# A minibinder against the helical face of a MmyB-like domain

## The site and the starting interface

A tryptophan stood out among the alanines and charged residues of the site examined here, a mostly helical surface on a MmyB-like transcription regulator ligand binding domain-containing protein from *Kineococcus*. All structures and binding outcomes described below were computed, not measured.

Target sequence: MSDPLEDLARALHEVPAVVHDAYLDVLASNDLARRLTAAFEPGTNIARFTFLNPVVPRSTTTWDQVARTIAGALRAASPARLDDPAFRALVGELAAHSDDFNRAWAAAESQPPTAGFQMDHPVVGPLHLTWVELVVPDSRSGRVLTVWRPDDATTAQRLHALRTARPFP

Starting minibinder, 84 residues: MTSREMKRRIRDMLSSEDFSKEGFLDMLSEFLGEIDLDDKEVFSIVVFLTLFLDEEKIWEMLRKNGWDDEEIEEFMERNGARLN

Predicted starting complex, target first:
């Protein structure tokens, strides 16, 4: 049987949808999510991509929010995962190689399961989104389906344009 | 000891199947005793301490390594740090 969260992500077409685990490894994503950012390709770790990949701009007006959200998710997962050498290795790699990660970790706050999010997309322009986390009750895997709703008609139009565009160069 | 060498040793110990919390914290305390650590290096160590220690114990470890309370408060405020 396929994972219900991954099935749901594949069925959603109008909003970006990503299934990830507590380590922020992307397990599945819909086409719109992958068009939004390479960080959402299955097999990608969102934290490694964000803090260690040189293509990610770190001087944008949205950087602090992005960094704190991602570091905060890992920090929130840490009490349950400290016995896992894979989790310790991930945090160790990030902290050893990214001053931005260390700042974001130290400043991180608990994030609610629904929050506003602003993103400057290089092709379609500014996006004002609200992310929503969906979990399976009693799941010990830590798997989450995150979806990103447009907050206004302009953002919805930009997501539609991204969904229907030809592949980027 | 260089910052790169310190970070490598931290990463190696964290990924070990033989990981020891006490051994790791002892190593971090040893690094905090280095005279030439800059704020970024100390901040990296503090990140690792928050995995295992609450704020009171992190302050205690900094004090054992020569920091007074005013230095700790200034460092935390300057860097926007939260140790909860």

That tryptophan, target W105, met V47, T50 and L51 of the binder's helix 3, whose contacts stretched from target L82 to D99 and A106. Binder helix 1 and the following loop lay against target R88, A96 and H97, while the C-terminal tail reached target R75 and E109. Each variant was made from, and compared with, the best design up to that point, termed the reference.

## The tail and the alanine patch

R82W replaced a tail arginine that formed a salt bridge with target E109 and backbone-mediated hydrogen bonds with R75, A106 and A108. Predicted affinity following the mutation turned out about the same, and the reference was retained. The tryptophan simply rested against target A106. Either this nonpolar contact offset the loss, or the arginine's polar contacts had been worth little in competition with water.

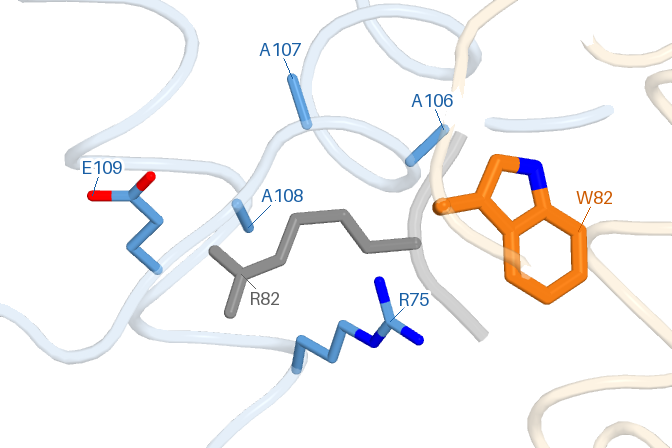
R82W near target R75, A106, A108 and E109, with the old side chain in gray, the new one in orange and target residues in blue. Dashes in these pictures mark polar contacts in a single prediction; the text follows the consensus of the predictions, so the two can differ.

S44F altered a helix 3 serine that was hydrogen-bonded to target N102. What it did was boost predicted binding greatly, and the variant became the reference. The ring lay across target A95 and A96, and binder R11 gained contact with target G92, E93 and A96, although the tail lost its backbone bond to A106. Alanines leave a helix face shallow and nonpolar, and a broad ring probably covered this surface as serine could not.

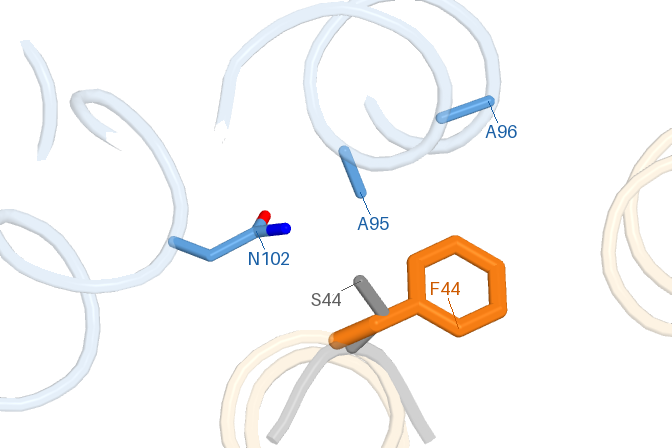
S44F beside target A95, A96 and N102.

## The flanks at target R88, L82 and A96

L14I/F19A/N79K/G80R changed two regions of the binder. L14 in helix 1 and F19 in the next loop both leaned on target R88, while N79 and G80 in helix 5 grazed A106. With these mutations, the modelled complex seemed far more loosely bound, and they were discarded. The binder could no longer be placed reliably. Loss of packing around the long R88 side chain was a plausible cause, but no mutation was tested alone.

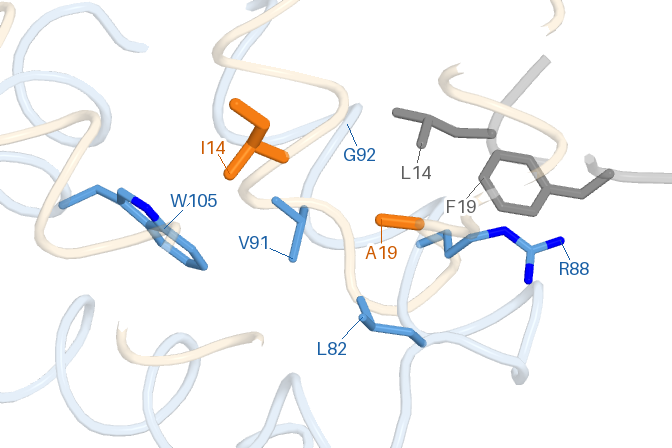
L14I and F19A, laid onto the earlier design's pose, near target L82, R88 and V91.

F52I exchanged the helix 3 ring that contacted target L82 for a smaller, branched side chain. Where this mutation was made, predicted affinity fell sharply, so F52 stayed. Isoleucine still reached L82, and the contacts therefore did not explain the result. The ring may have filled the space better, or branching near the backbone may have suited this helical position poorly.

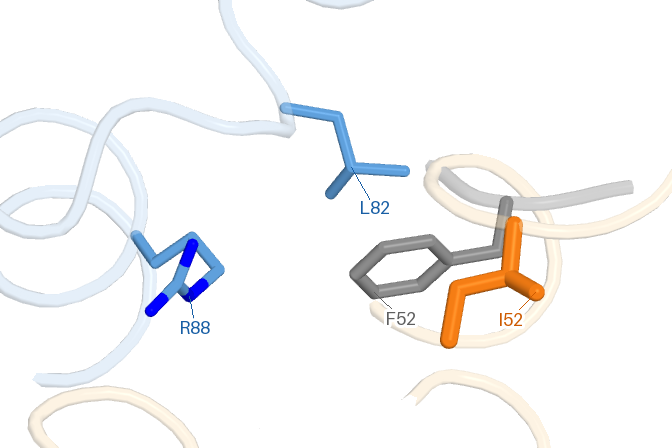
F52I beside target L82 and R88.

The K7E variant reversed the charge of a helix 1 lysine lying against target A96. Its computed binding was far weaker than that of the reference, and it was dropped. No dependable binding geometry emerged. Since this face of the target carried E93 and D99, electrostatic repulsion was a reasonable inference.

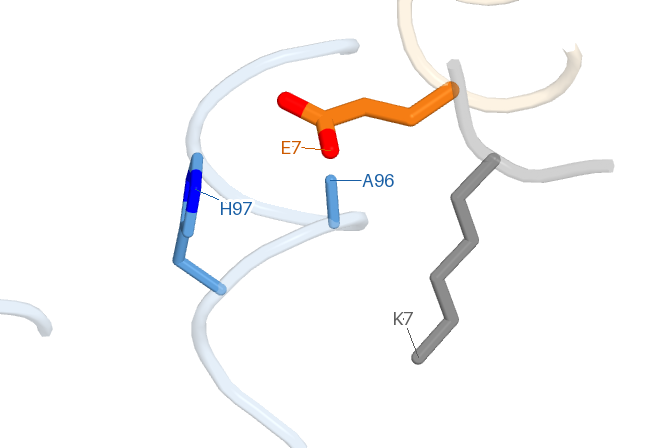
K7E, laid onto the earlier design's pose, near target A96 and H97.

## Helix 4 and the edge at target A106

L62F enlarged a helix 4 leucine that had no persistent contact with the target. Predicted affinity following L62F turned out higher, and the mutation joined S44F in the reference. The phenylalanine also stayed clear of the target, but binder A81 now sat against target A106, and the backbone of binder R82 bonded to target R75, despite the two positive charges coming close. Altered packing within the binder may have repositioned the tail.

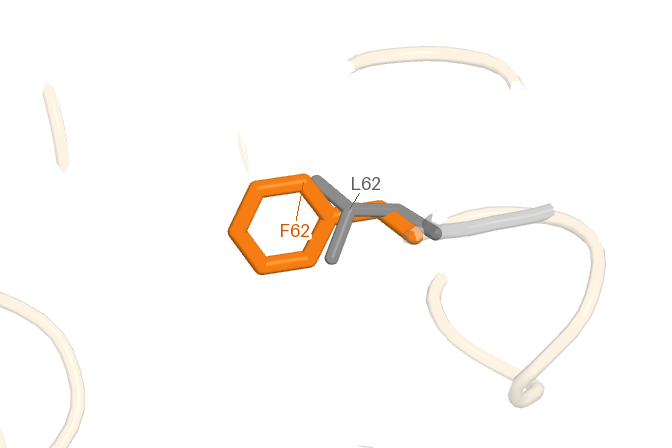
L62F, with no target residue close enough to be drawn.

K7Y/F43H/L51M/A81G spanned the interface. Binder K7 had contacted target A96, F43 had covered N102, R103 and A106, L51 had met L82 and W105, and A81 had rested on A106. What the combination did was reduce predicted binding greatly, and it was not kept. M51 fitted against target L82, V91 and W105, but Y7 only brushed A96, H43 and G81 had no lasting contact, and the tail lost hydrogen bonds to R75 and A106. These scattered losses probably mattered, though their shares could not be separated.

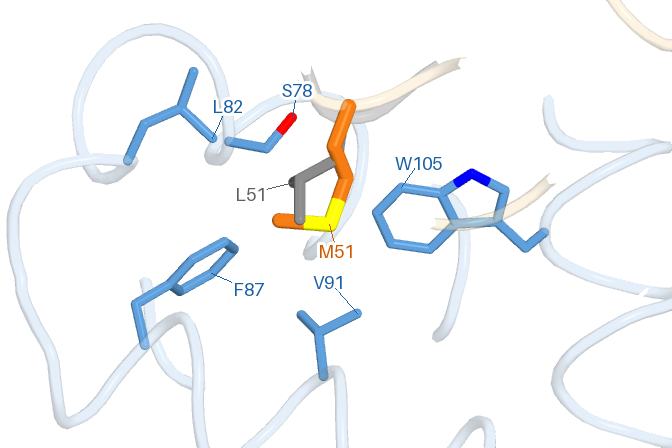
L51M among target S78, L82, F87, V91 and W105.

A81P placed proline at the tail position that touched target A106. With A81P, the modelled complex seemed more loosely bound, and alanine was retained. The A106 contact disappeared, and the separation of binder R82 from target R75 evidently did not compensate. Proline restricts the backbone and may have held the tail in a less suitable shape.

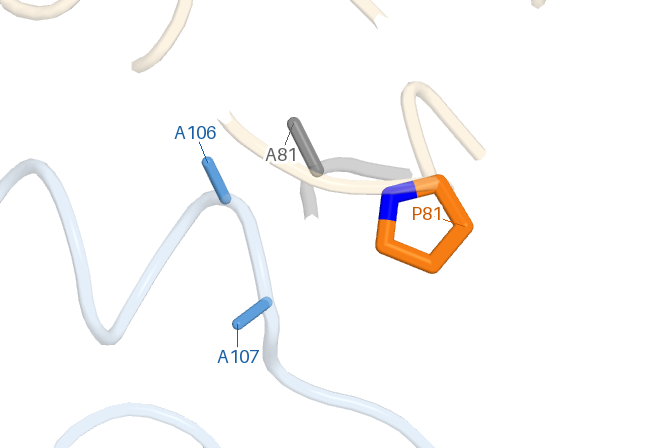
A81P near target A106 and A107.

## The face around target G92 and the loop before helix 3

In R11W/F19Y/K40Y/F48M, the replaced binder residues had contacted target G92, E93 and A96 (R11), R88 (F19), D99 through a salt bridge (K40), and G92 and A95 (F48). Where these mutations were made, expected affinity dropped steeply, leaving the reference unchanged. W11 met target G92, E93 and H97, and both tyrosines kept their partners, but M48 merely skimmed V91 and A95. The lost K40 charge and thinner packing may have contributed. New salt bridges from binder K7 to target D99 and from binder R82 to target E109 did not rescue the variant.

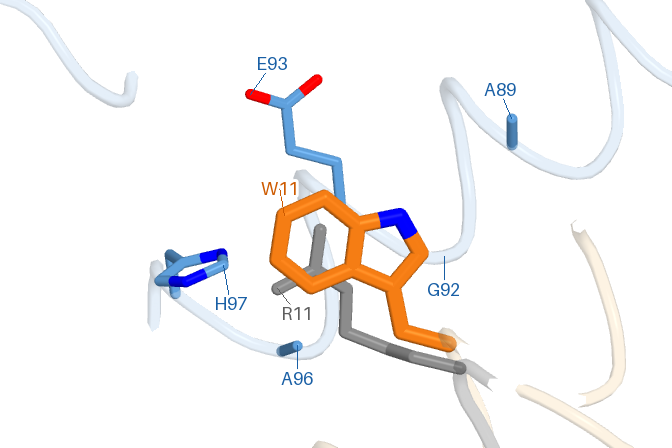
R11W beside target G92, E93, A96 and H97.

The I35D variant introduced a charge at a binder loop position with no regular target partner. Its predicted binding was far weaker than that of the reference, and it was set aside. Its placement on the target was uncertain, leaving no contacts to interpret. Isoleucine may have anchored the loop to the binder's own core, a role that aspartate would fill poorly.

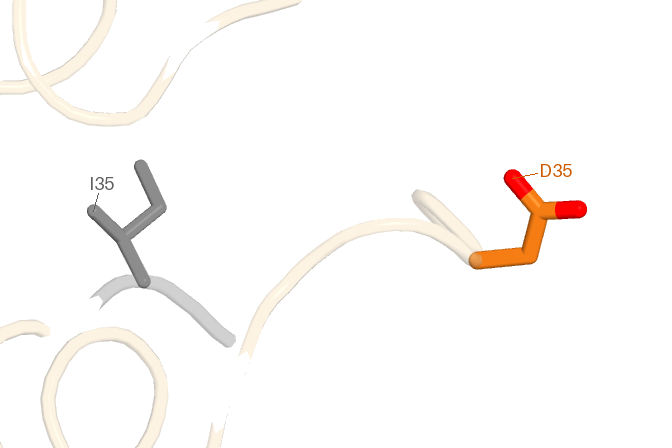
I35D, laid onto the earlier design's pose, with no target residue close enough to be drawn.

F44S returned serine to the helix 3 position covering target A95 and A96. Computed affinity following the reversion turned out much lower, so F44 remained. The serine formed hydrogen bonds with target N102 and the A95 backbone, while binder R11, T50 and A81 lost contact with target A96, R75 and A106, respectively. Together with S44F, this suggested that nonpolar coverage was worth more here than hydrogen bonding.

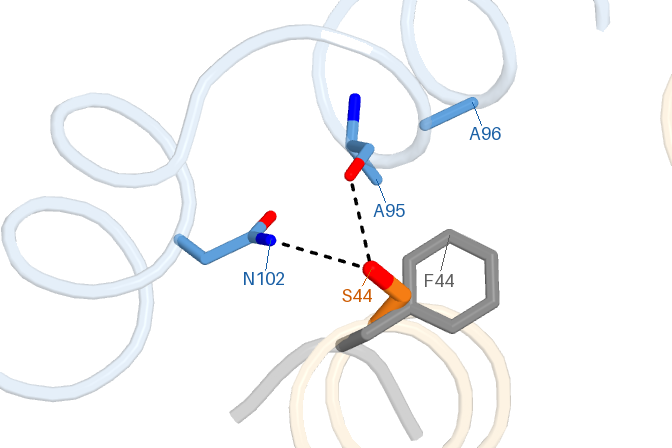
F44S beside target A95, A96 and N102.

F48A removed the ring one turn further along helix 3, which lay over target G92 and A95. Its effect was to reduce predicted binding greatly, and it was rejected. Alanine made no sustained contact, the binder shifted, and its N84 lost a backbone hydrogen bond to target R75. Because glycine offers no side chain, a methyl group opposite it was probably too short to close the gap.

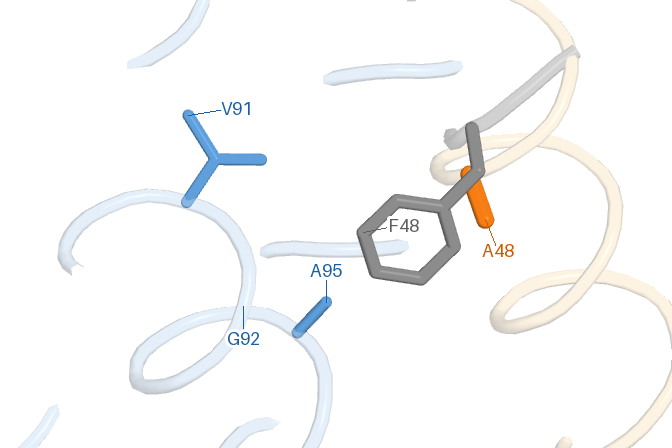
F48A facing target V91, G92 and A95.

R11L/S15A/V47T/F48V altered helices 1 and 3. Binder R11 had lain along target G92, E93 and A96, S15 had lacked a stable partner, V47 had met N102 and W105, and F48 had covered G92 and A95. With these mutations, the modelled complex seemed more tightly bound, and all four entered the reference. L11 kept contact with target G92 and A96, A15 grazed P85 and A89, and T47 nestled against A95 and W105 while hydrogen-bonding to N102. Threonine resembles valine in shape but adds a hydroxyl, which plausibly suited this partly polar spot. V48 touched G92 and A95 only lightly, so it may have retained just enough bulk where alanine had not, or been offset by the other mutations. None could be credited individually.

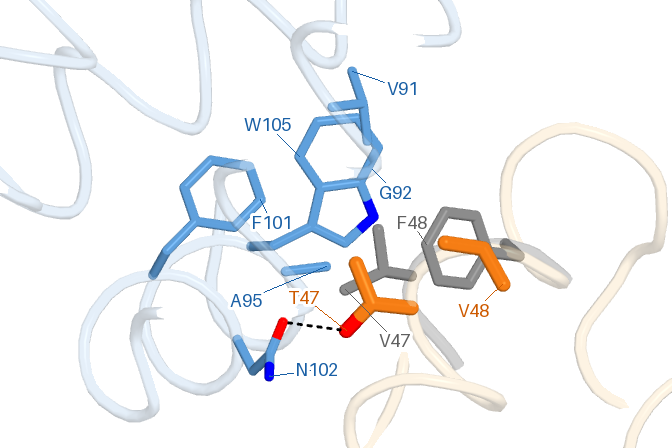
V47T and F48V near target G92, A95, N102 and W105.

## Around target N102 and W105

F43G removed the helix 3 side chain covering target N102, R103 and A106. Where it was made, predicted affinity was roughly preserved, and the reference kept F43. Glycine made only glancing contact with N102. Despite its broad footprint, this ring apparently contributed little, which also cast doubt on lost F43 packing as the explanation for the earlier variant containing F43H.

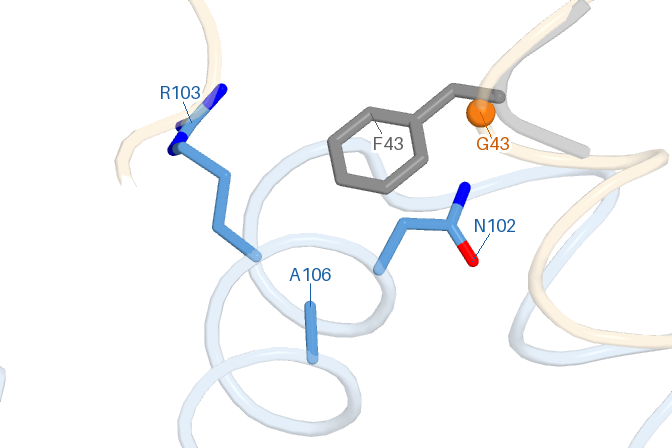
F43G beside target N102, R103 and A106.

The L11Y/F44L/L51M/N79D variant replaced binder residues that contacted target G92 and A96 (L11), A95 and A96 (F44), L82, V91 and W105 (L51), and, faintly, R103 (N79). Its predicted binding was weaker than that of the reference, and it was not adopted. Y11 moved to target A89 and E93, L44 stayed on both alanines, M51 added R88, and D79 brushed R68 and A107, while binder F43 lost its packing. Reduced coverage of the small target residues was one possible cause. L51M had now appeared in two lower-ranked variants, but never alone.

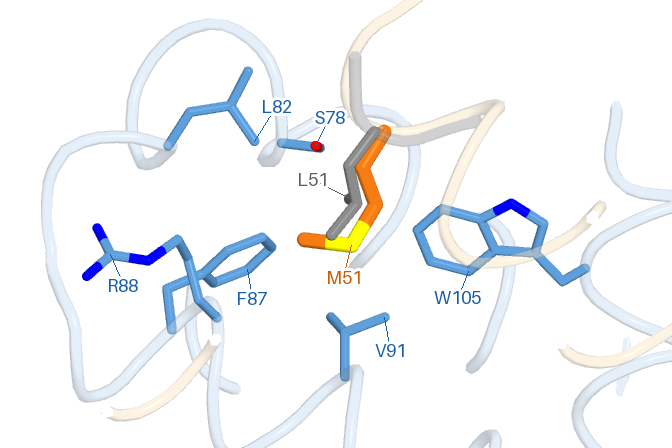
L51M among target L82, R88, V91 and W105.

## The interface as a whole

The best design carried R11L/S15A/S44F/V47T/F48V/L62F. It was predicted to bind far better than the starting design, with a confidently modelled interface.

Final sequence: MTSREMKRRILDMLASEDFSKEGFLDMLSEFLGEIDLDDKEVFFIVTVLTLFLDEEKIWEMFRKNGWDDEEIEEFMERNGARLN

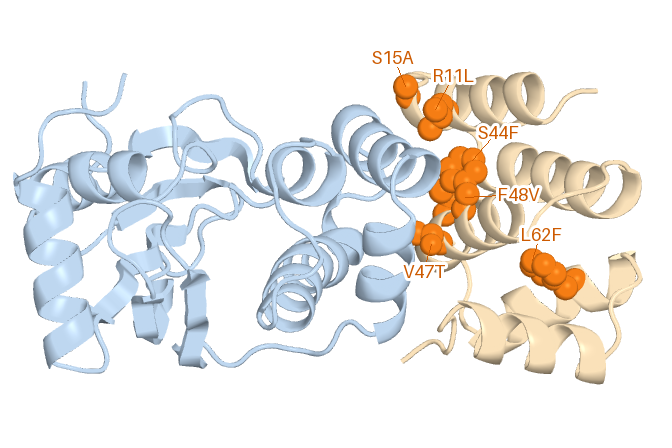
The final complex, with the target in pale blue, the binder in pale orange and side chains that differ from the start as orange spheres.

The predictions favored nonpolar coverage of target G92, A95 and A96, chiefly from binder helix 3. The clearest preferences were for phenylalanine at binder position 44, over the alanines, and at 52, against target L82. Position 48 appeared to need more bulk than alanine, although valine served alongside L11, A15 and T47. Binder T47, T50 and L51 offered target W105 a mixture of packing and hydrogen bonding, L14 and F19 held target R88, and K40 paired with target D99, though none of these was tested singly.

Away from the target, the predictions favored hydrophobic residues in the binder, with phenylalanine at 62 and isoleucine at 35. They tolerated glycine at 43 and tryptophan at 82. They disfavored acidic residues at 7 and 35, proline at 81, serine at 44, alanine at 48 and isoleucine at 52.